# A nanobody against a DUF2187 domain-containing protein

How does a binder grip a surface of strands and loops where oily side chains, charges and backbone groups lie side by side? Covering the oily parts releases water, but burying a polar group without a partner has a cost. Our target, a DUF2187 domain-containing protein, poses this problem to a nanobody. Every structure and every effect on binding here is computed rather than measured.

The target: MPKLKVGDMVEIQDRAGAEQYTTEGQHCLVIETGTVFMNGDGQFLQTLRLQDPCGDEFFILSRQVKLIKNGGMNK

The starting nanobody: QVQLQESGGGLVMTGGSLRLSCAVSGRTLSVFAAAWFRQAPGKEREFVSGMLVQFEIPYSADSVKDRFTISRDKTKNTVYLQMNSLKPEDTAVYYCAAKTRLLDGSLVEPSDYDYWGQGTQVTVSS

The predicted pose of the binder on its target:
Amino acid sequence: MPKLKVGDMVEIQDRAGAEQYTTEGQHCLVIETGTVFMNGDGQFLQTLRLQDPCGDEFFILSRQVKLIKNGGMNK
Amino acid sequence: QVQLQESGGGLVMTGGSLRLSCAVSGRTLSVFAAAWFRQAPGKEREFVSGMLVQFEIPYSADSVKDRFTISRDKTKNTVYLQMNSLKPEDTAVYYCAAKTRLLDGSLVEPSDYDYWGQGTQVTVSS
């Protein structure tokens, strides 16, 4: 799975955990990325902070979105 | 800016229960994770239980996962730690901490968290 980076545009595929903030098909900007360890199964989750077109921010997992436009800048 | 205020500490008998509250104020939507740490006299601050706040996904230290449950109330911006079957070794000052940056980390180290409350004392007597 390609890593997402700040500046990428993504489309929400699965809004689970973000139901109050977004809906499937919404286009959002990646404004922060991170990877955290989950207690329990030891799964690695890439977490994103996204910004919607209105400027509102929320968190989502990278597996819940798809890349629609590369930001062109790394870092 | 995020501010944290703990409450609910006190004296309780072995085998008893206590619920701690952490009121979160300020830029509350910026909080990615909230966690409880504790520190007994002469010991280092240790991780107890945490939650990925928006997702409500809990994670807990093995030593407490069968007895402590973390939860939240969305309408009050408050995170709770329900502590059951308390033992004298649970005696400590309990701190609430918040992580607002998505930096890589284990979520179980104090350095992973950028905002801290003042602490609330929990004393478990025999």
């Amino acid at each position: 799975m390609p890593k997402l980076k700040v500046g990428d545009m993504v489309e929400i595929q699965d809004r689970a955990g973000a139901e109050q903030y977004t809906t499937e098909g919404q286009h959002c900007l990646v404004i922060e990325t991170g990877t955290v360890f989950m207690n329990g199964d030891g799964q690695f989750l890439q977490t994103l902070r996204l910004q919607d077109p209105c400027g509102d921010e929320f968190f989502i997992l990278s597996r819940q979105v798809k890349l629609i436009k590369n930001g062109g800048m790394n870092k | 800016q995020v501010q944290l205020q703990e409450s609910g500490g006190g004296l309780v008998m072995t085998g008893g229960s206590l619920r701690l509250s952490c009121a979160v104020s300020g830029r509350t939507l910026s909080v990615f994770a909230a966690a409880w740490f504790r520190q007994a006299p002469g010991k280092e601050r240790e991780f107890v239980s945490g939650m990925l706040v928006q997702f409500e996904i809990p994670y807990s230290a093995d030593s407490v996962k069968d007895r402590f449950t973390i939860s939240r109330d969305k309408t009050k911006n408050t995170v709770y730690l329900q502590m059951n079957s308390l033992k004298p070794e649970d005696t400590a000052v309990y701190y609430c901490a918040a992580k607002t940056r998505l930096l890589d980390g284990s979520l179980v180290e104090p350095s992973d968290y950028d905002y801290w409350g003042q602490g609330t004392q929990v004393t478990v007597s025999s």

Numbering runs sequentially along each chain, without an antibody scheme. At the outset, the binder's CDR1 and CDR2 loops meet around the target's Phe59, while CDR3 runs along target residues Glu32 to Val36. Each candidate carries replacements in the binder and is compared with the parent sequence, the best design so far.

## The loops around the target's Phe37 and Phe59

We begin with leucine in place of Ser106, which is predicted to improve binding. The CDR3 serine only grazes the target's Phe37, whereas leucine rests against both Phe37 and Phe44, plausibly shielding their rings from water. This becomes the parent sequence.

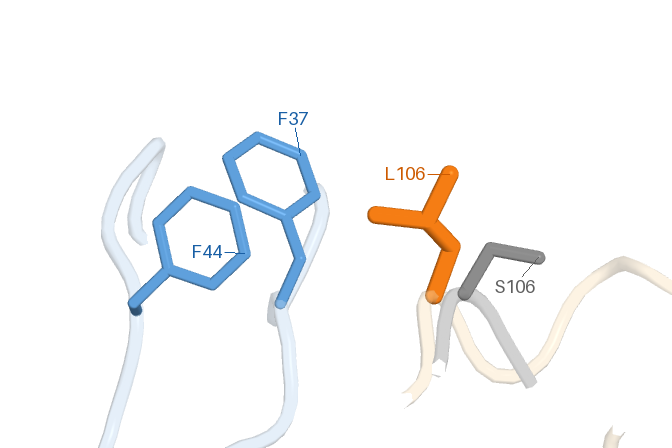
Leucine in place of Ser106 near target Phe37 and Phe44, with the old side chain gray, the new one orange and target residues blue. Throughout, dashed lines are the polar contacts of just the one model drawn; the discussion ignores those that don't recur across predictions.

Proline in place of Ser30, leucine in place of Phe55 and arginine in place of Lys99 together come out ahead in the prediction. Leu55 keeps the ring's contacts with the target's Gly17, Phe59 and Ile60 and adds Leu61, while the binder's Ile57 gains packing nearby. Pro30 hardly touches the target, and Arg99 has no lasting contact. We cannot divide the credit, and all three are carried forward.

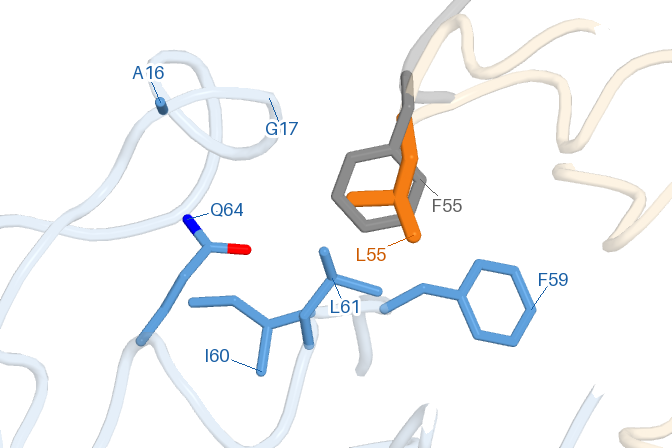
Leucine in place of Phe55, with target Gly17, Phe59, Ile60 and Leu61.

With serine in place of Pro30, glutamine in place of Leu55 and alanine in place of Leu102, the candidate is expected to be a much weaker binder. Ala102 cannot reach the target's Thr47, Leu48 and Phe59. Gln55 hydrogen-bonds to the backbone of target Phe59 but stops packing against it and Ile60. The lost nonpolar contact is a likely cause.

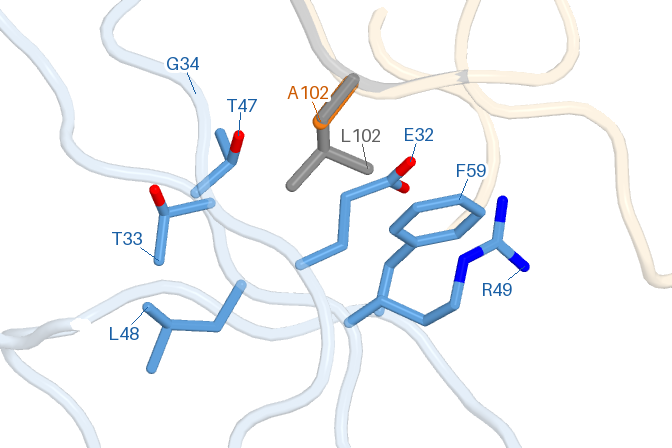
Alanine in place of Leu102, with target Glu32, Thr47, Leu48 and Phe59.

Leucine in place of Ile57 and alanine in place of Pro58 leave the prediction about level. Leu57 keeps the target's Leu61 but loses Leu45, and position 58 only brushes target Met38 either way. The parent sequence stays.

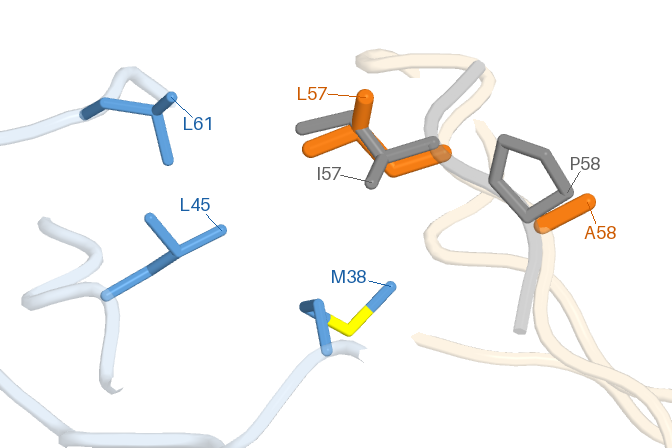
Leucine in place of Ile57 and alanine in place of Pro58, with target Met38, Leu45 and Leu61.

Glutamine in place of Leu55, leucine in place of Arg101 and glutamate in place of Asp104 are computed to be strongly unfavorable. Gln55 trades its packing for a backbone hydrogen bond, and Leu101 forfeits a salt bridge to the target's Glu32. Glu104 adds contact with target Gly34 and Thr35, apparently too little to compensate.

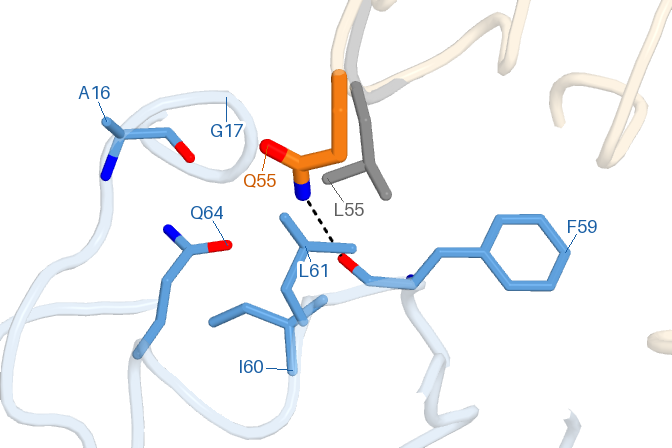
Glutamine in place of Leu55, with target Gly17, Phe59, Ile60 and Leu61.

Next, tyrosine in place of Leu55, methionine in place of Leu102 and arginine in place of Asp104 come out far behind in the prediction. Both leucines packed against the target, and the aspartate bonded to its Thr35 backbone. The new complex has no reliable placement, so contacts cannot tell us which replacement is responsible.

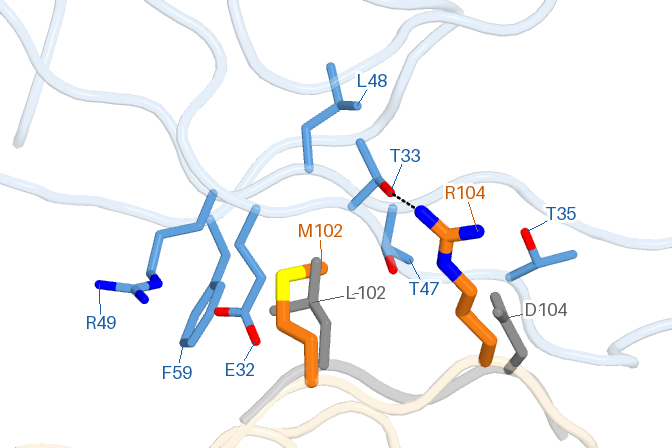
Methionine in place of Leu102 and arginine in place of Asp104, with target Glu32, Thr35 and Phe59.

Tyrosine in place of Phe32, glycine in place of Gln54 and proline in place of Gly105 are predicted to impair binding severely. Again the binding geometry is uncertain. Still, glycine cannot reproduce the glutamine side chain's bonds to the target backbone at Gly17 and Phe59, and proline lacks the amide hydrogen that Gly105 can offer in pairing with target Thr35 and Phe37.

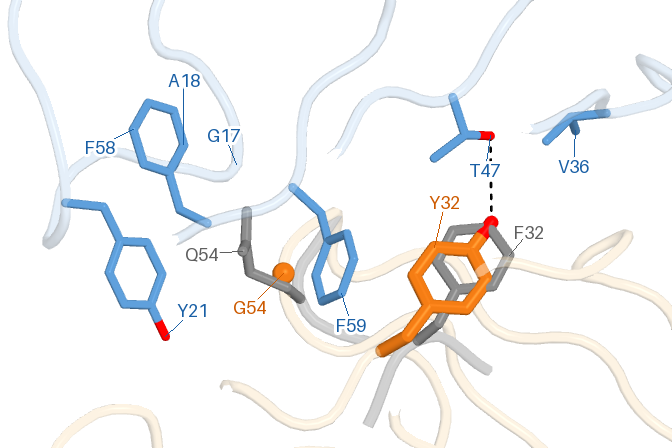
Glycine in place of Gln54 and tyrosine in place of Phe32, with target Gly17, Tyr21, Val36 and Phe59.

## CDR3 along the target strand

A candidate with threonine in place of Leu102 and glutamine in place of Gly105 is expected to be a weaker binder. Threonine adds hydrogen bonds to the target's Glu32 and Thr33 but abandons Thr47 and Leu48. Gln105 loses the backbone pairing with target Phe37. Either loss could outweigh the new bonds.

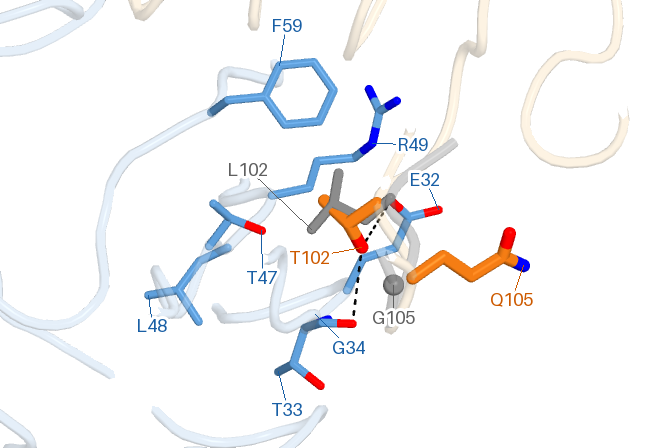
Threonine in place of Leu102 and glutamine in place of Gly105, with target Glu32, Thr33, Thr47 and Leu48.

Aspartate in place of Pro30, threonine in place of Leu102 and valine in place of Gly105 fall far behind in the prediction. The same CDR3 losses recur. Asp30 forms a salt bridge with the target's Arg49 but also approaches its Glu57, which may offset the attraction.

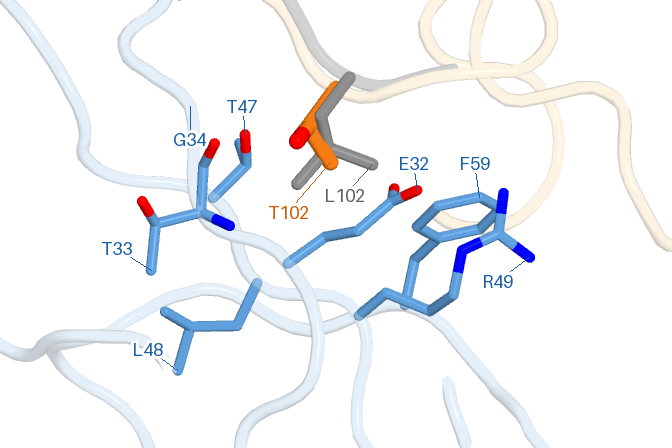
Threonine in place of Leu102, with target Glu32, Thr33, Thr47 and Leu48.

Phenylalanine in place of Leu102, alone, is computed to be very unfavorable. The ring touches everything leucine did, yet the backbone hydrogen bond to the target's Glu32 disappears. The binder's Phe32 and Leu55 also lose contact with target Thr47 and Phe59, respectively. The bulkier group probably wedges the surfaces apart.

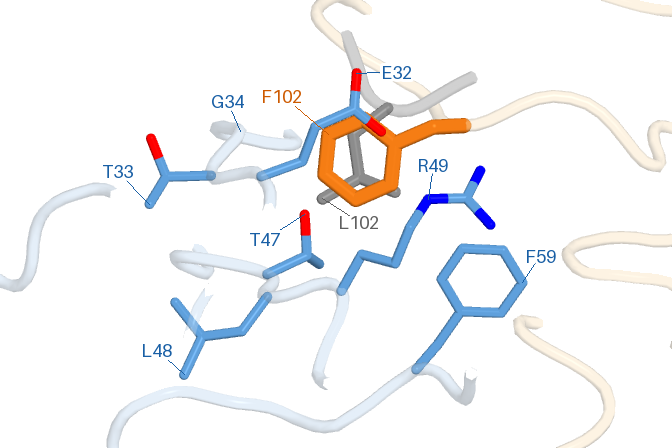
Phenylalanine in place of Leu102, with target Glu32, Thr47, Leu48 and Phe59.

## CDR1 and CDR2 on the strand face

Methionine in place of Phe32 is predicted to impair binding. The ring spans the target's Val36, Thr47 and Phe59, while methionine retains only Phe59, which the binder's Leu55 now loses. A flexible chain seems a poor substitute for a broad, flat face.

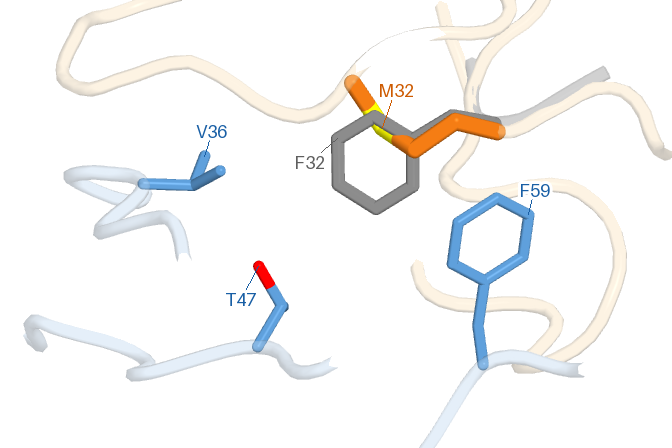
Methionine in place of Phe32, with target Val36, Thr47 and Phe59.

With arginine in place of Leu55, we expect a weaker binder. Arginine keeps the target's Leu61 and hydrogen-bonds to Gln64, but leaves Gly17, Phe59 and Ile60 and comes near Arg63. Lost packing and charge repulsion may both contribute.

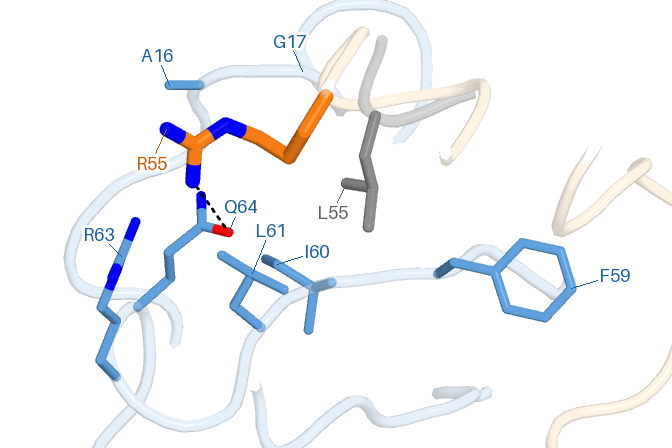
Arginine in place of Leu55, with target Phe59, Leu61, Arg63 and Gln64.

Leucine in place of Phe32 comes out far behind in the prediction. Like methionine, it loses the target's Val36 and Thr47, suggesting that hydrophobicity alone is insufficient here. The contacts do not clearly explain the larger penalty.

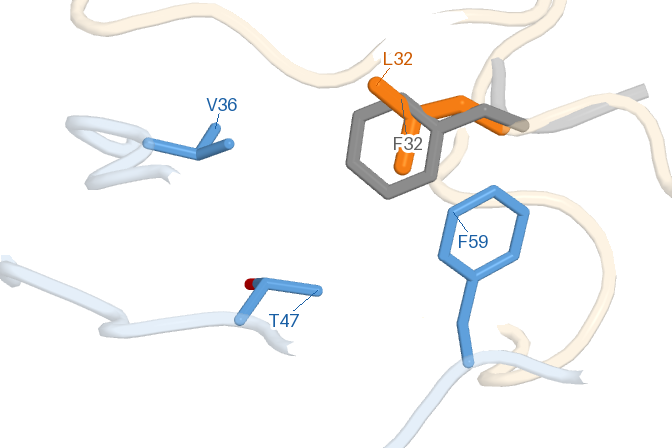
Leucine in place of Phe32, with target Val36, Thr47 and Phe59.

## Across CDR1 and the edges of the site

Arginine in place of Leu29 and leucine in place of Asp112 give a candidate expected to be a stronger binder. Leu29 had no settled contact, whereas Arg29 forms a salt bridge with the target's Glu57 and lies against Arg49 despite their like charges. Position 112 stays out of contact. Elsewhere, the binder's Leu107 gains backbone pairing with target Phe37, while Arg101 loses its salt bridge and Leu103 its backbone bond to target Thr35. Neither replacement is isolated, and both enter the parent sequence.

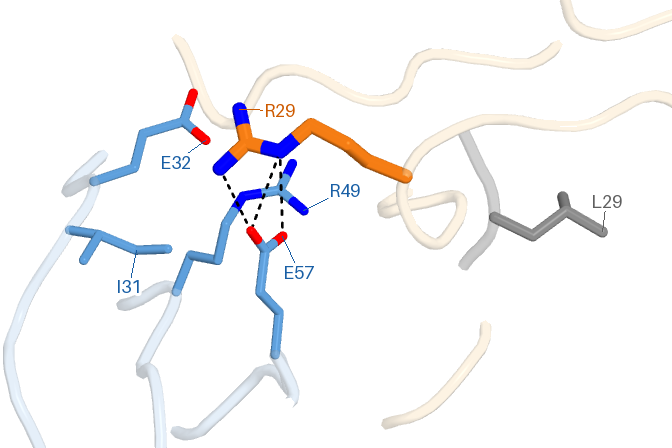
Arginine in place of Leu29, with target Arg49 and Glu57, the old binder laid onto the new pose.

Glycine in place of Pro58, aspartate in place of Glu109 and glutamate in place of Ser111 make little predicted difference. Position 58 still only skims the target's Met38, and the others make no stable contact. None is kept.

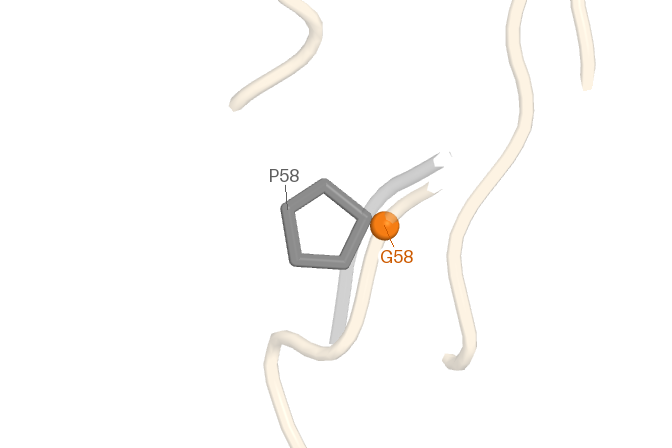
Glycine in place of Pro58, with no target residue close enough to draw.

Threonine in place of Pro30 is computed to be about neutral and is not adopted. Packing on the target's Phe59 fades, and the binder's Arg29 loses its contacts, while Leu107 gains target Val36. This cautions us against crediting too much to the Arg29 salt bridge.

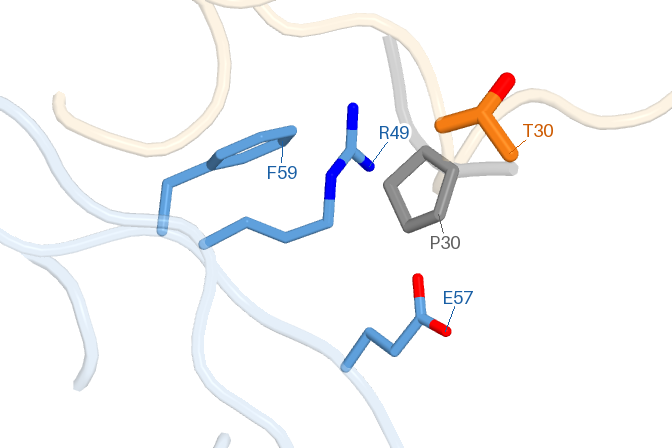
Threonine in place of Pro30, with target Arg49, Glu57 and Phe59.

Alanine in place of Phe32 is computed to be unfavorable. Once more the target's Val36 and Thr47 are lost to this position, although the binder's Leu52 now reaches Val36. Why alanine costs less than leucine did is unclear.

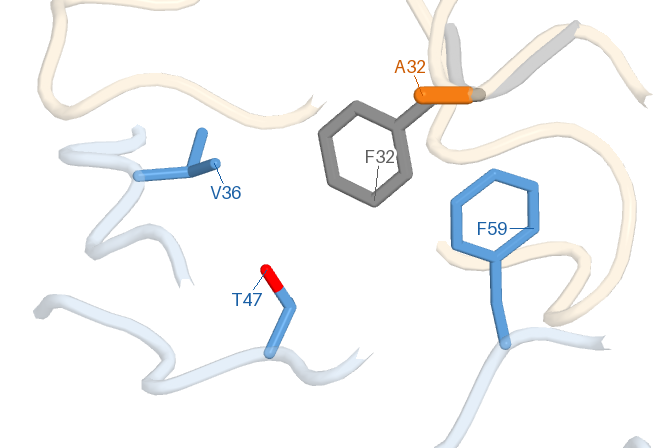
Alanine in place of Phe32, with target Val36, Thr47 and Phe59.

Valine in place of Tyr59, tyrosine in place of Leu103 and phenylalanine in place of Leu106 come out roughly even in the prediction. Val59 keeps the target's Met38 but loses Asn39, position 103 remains marginal, and Phe106 covers target Phe37 as leucine did. The parent sequence stands.

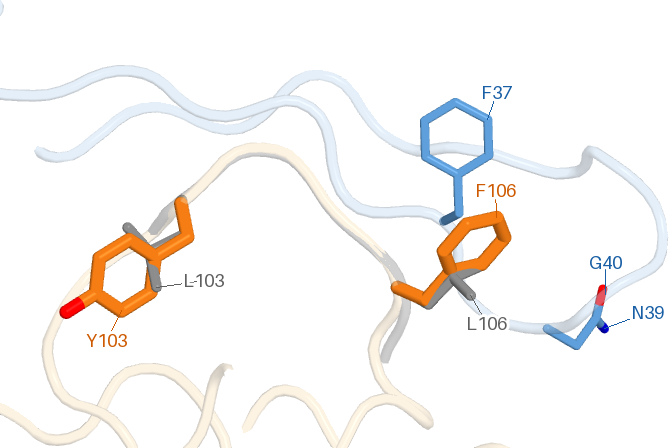
Tyrosine in place of Leu103 and phenylalanine in place of Leu106, with target Phe37, Asn39 and Gly40.

Glycine in place of Pro58, on its own, leaves predicted binding essentially unchanged and is not kept. Both residues merely graze the target's Met38, so little seems to be at stake.

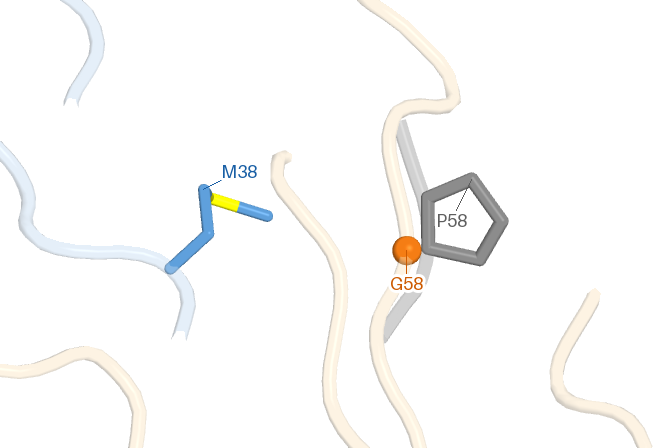
Glycine in place of Pro58, with target Met38.

## What this target wants

The best design carries Arg29, Pro30, Leu55, Arg99, Leu106 and Leu112. It comes out far ahead of the start in the prediction, with a confidently modelled interface.

Its sequence: QVQLQESGGGLVMTGGSLRLSCAVSGRTRPVFAAAWFRQAPGKEREFVSGMLVQLEIPYSADSVKDRFTISRDKTKNTVYLQMNSLKPEDTAVYYCAARTRLLDGLLVEPSLYDYWGQGTQVTVSS

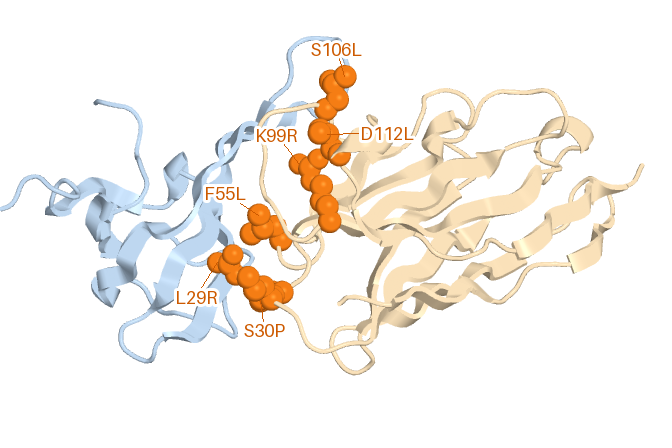
The final complex, with the target pale blue, the binder pale orange and side chains that differ from the start as orange spheres.

The predictions favor well-fitted nonpolar groups around the target's Phe59: phenylalanine at binder position 32 and leucines at 55 and 102. They also favor a large nonpolar residue at binder position 106, over target Phe37. The preferred designs retain the binder's Gln54 and Gly105 for hydrogen bonds to the target backbone, though neither is tested alone. Arginine at binder position 29 may help near target Glu57, while position 58 tolerates small residues.

The predictions argue against methionine, leucine or alanine at binder position 32, arginine at 55 and phenylalanine at 102. With less certainty, they also discourage small or polar replacements for those two leucines, even when a new hydrogen bond comes in exchange for the lost packing.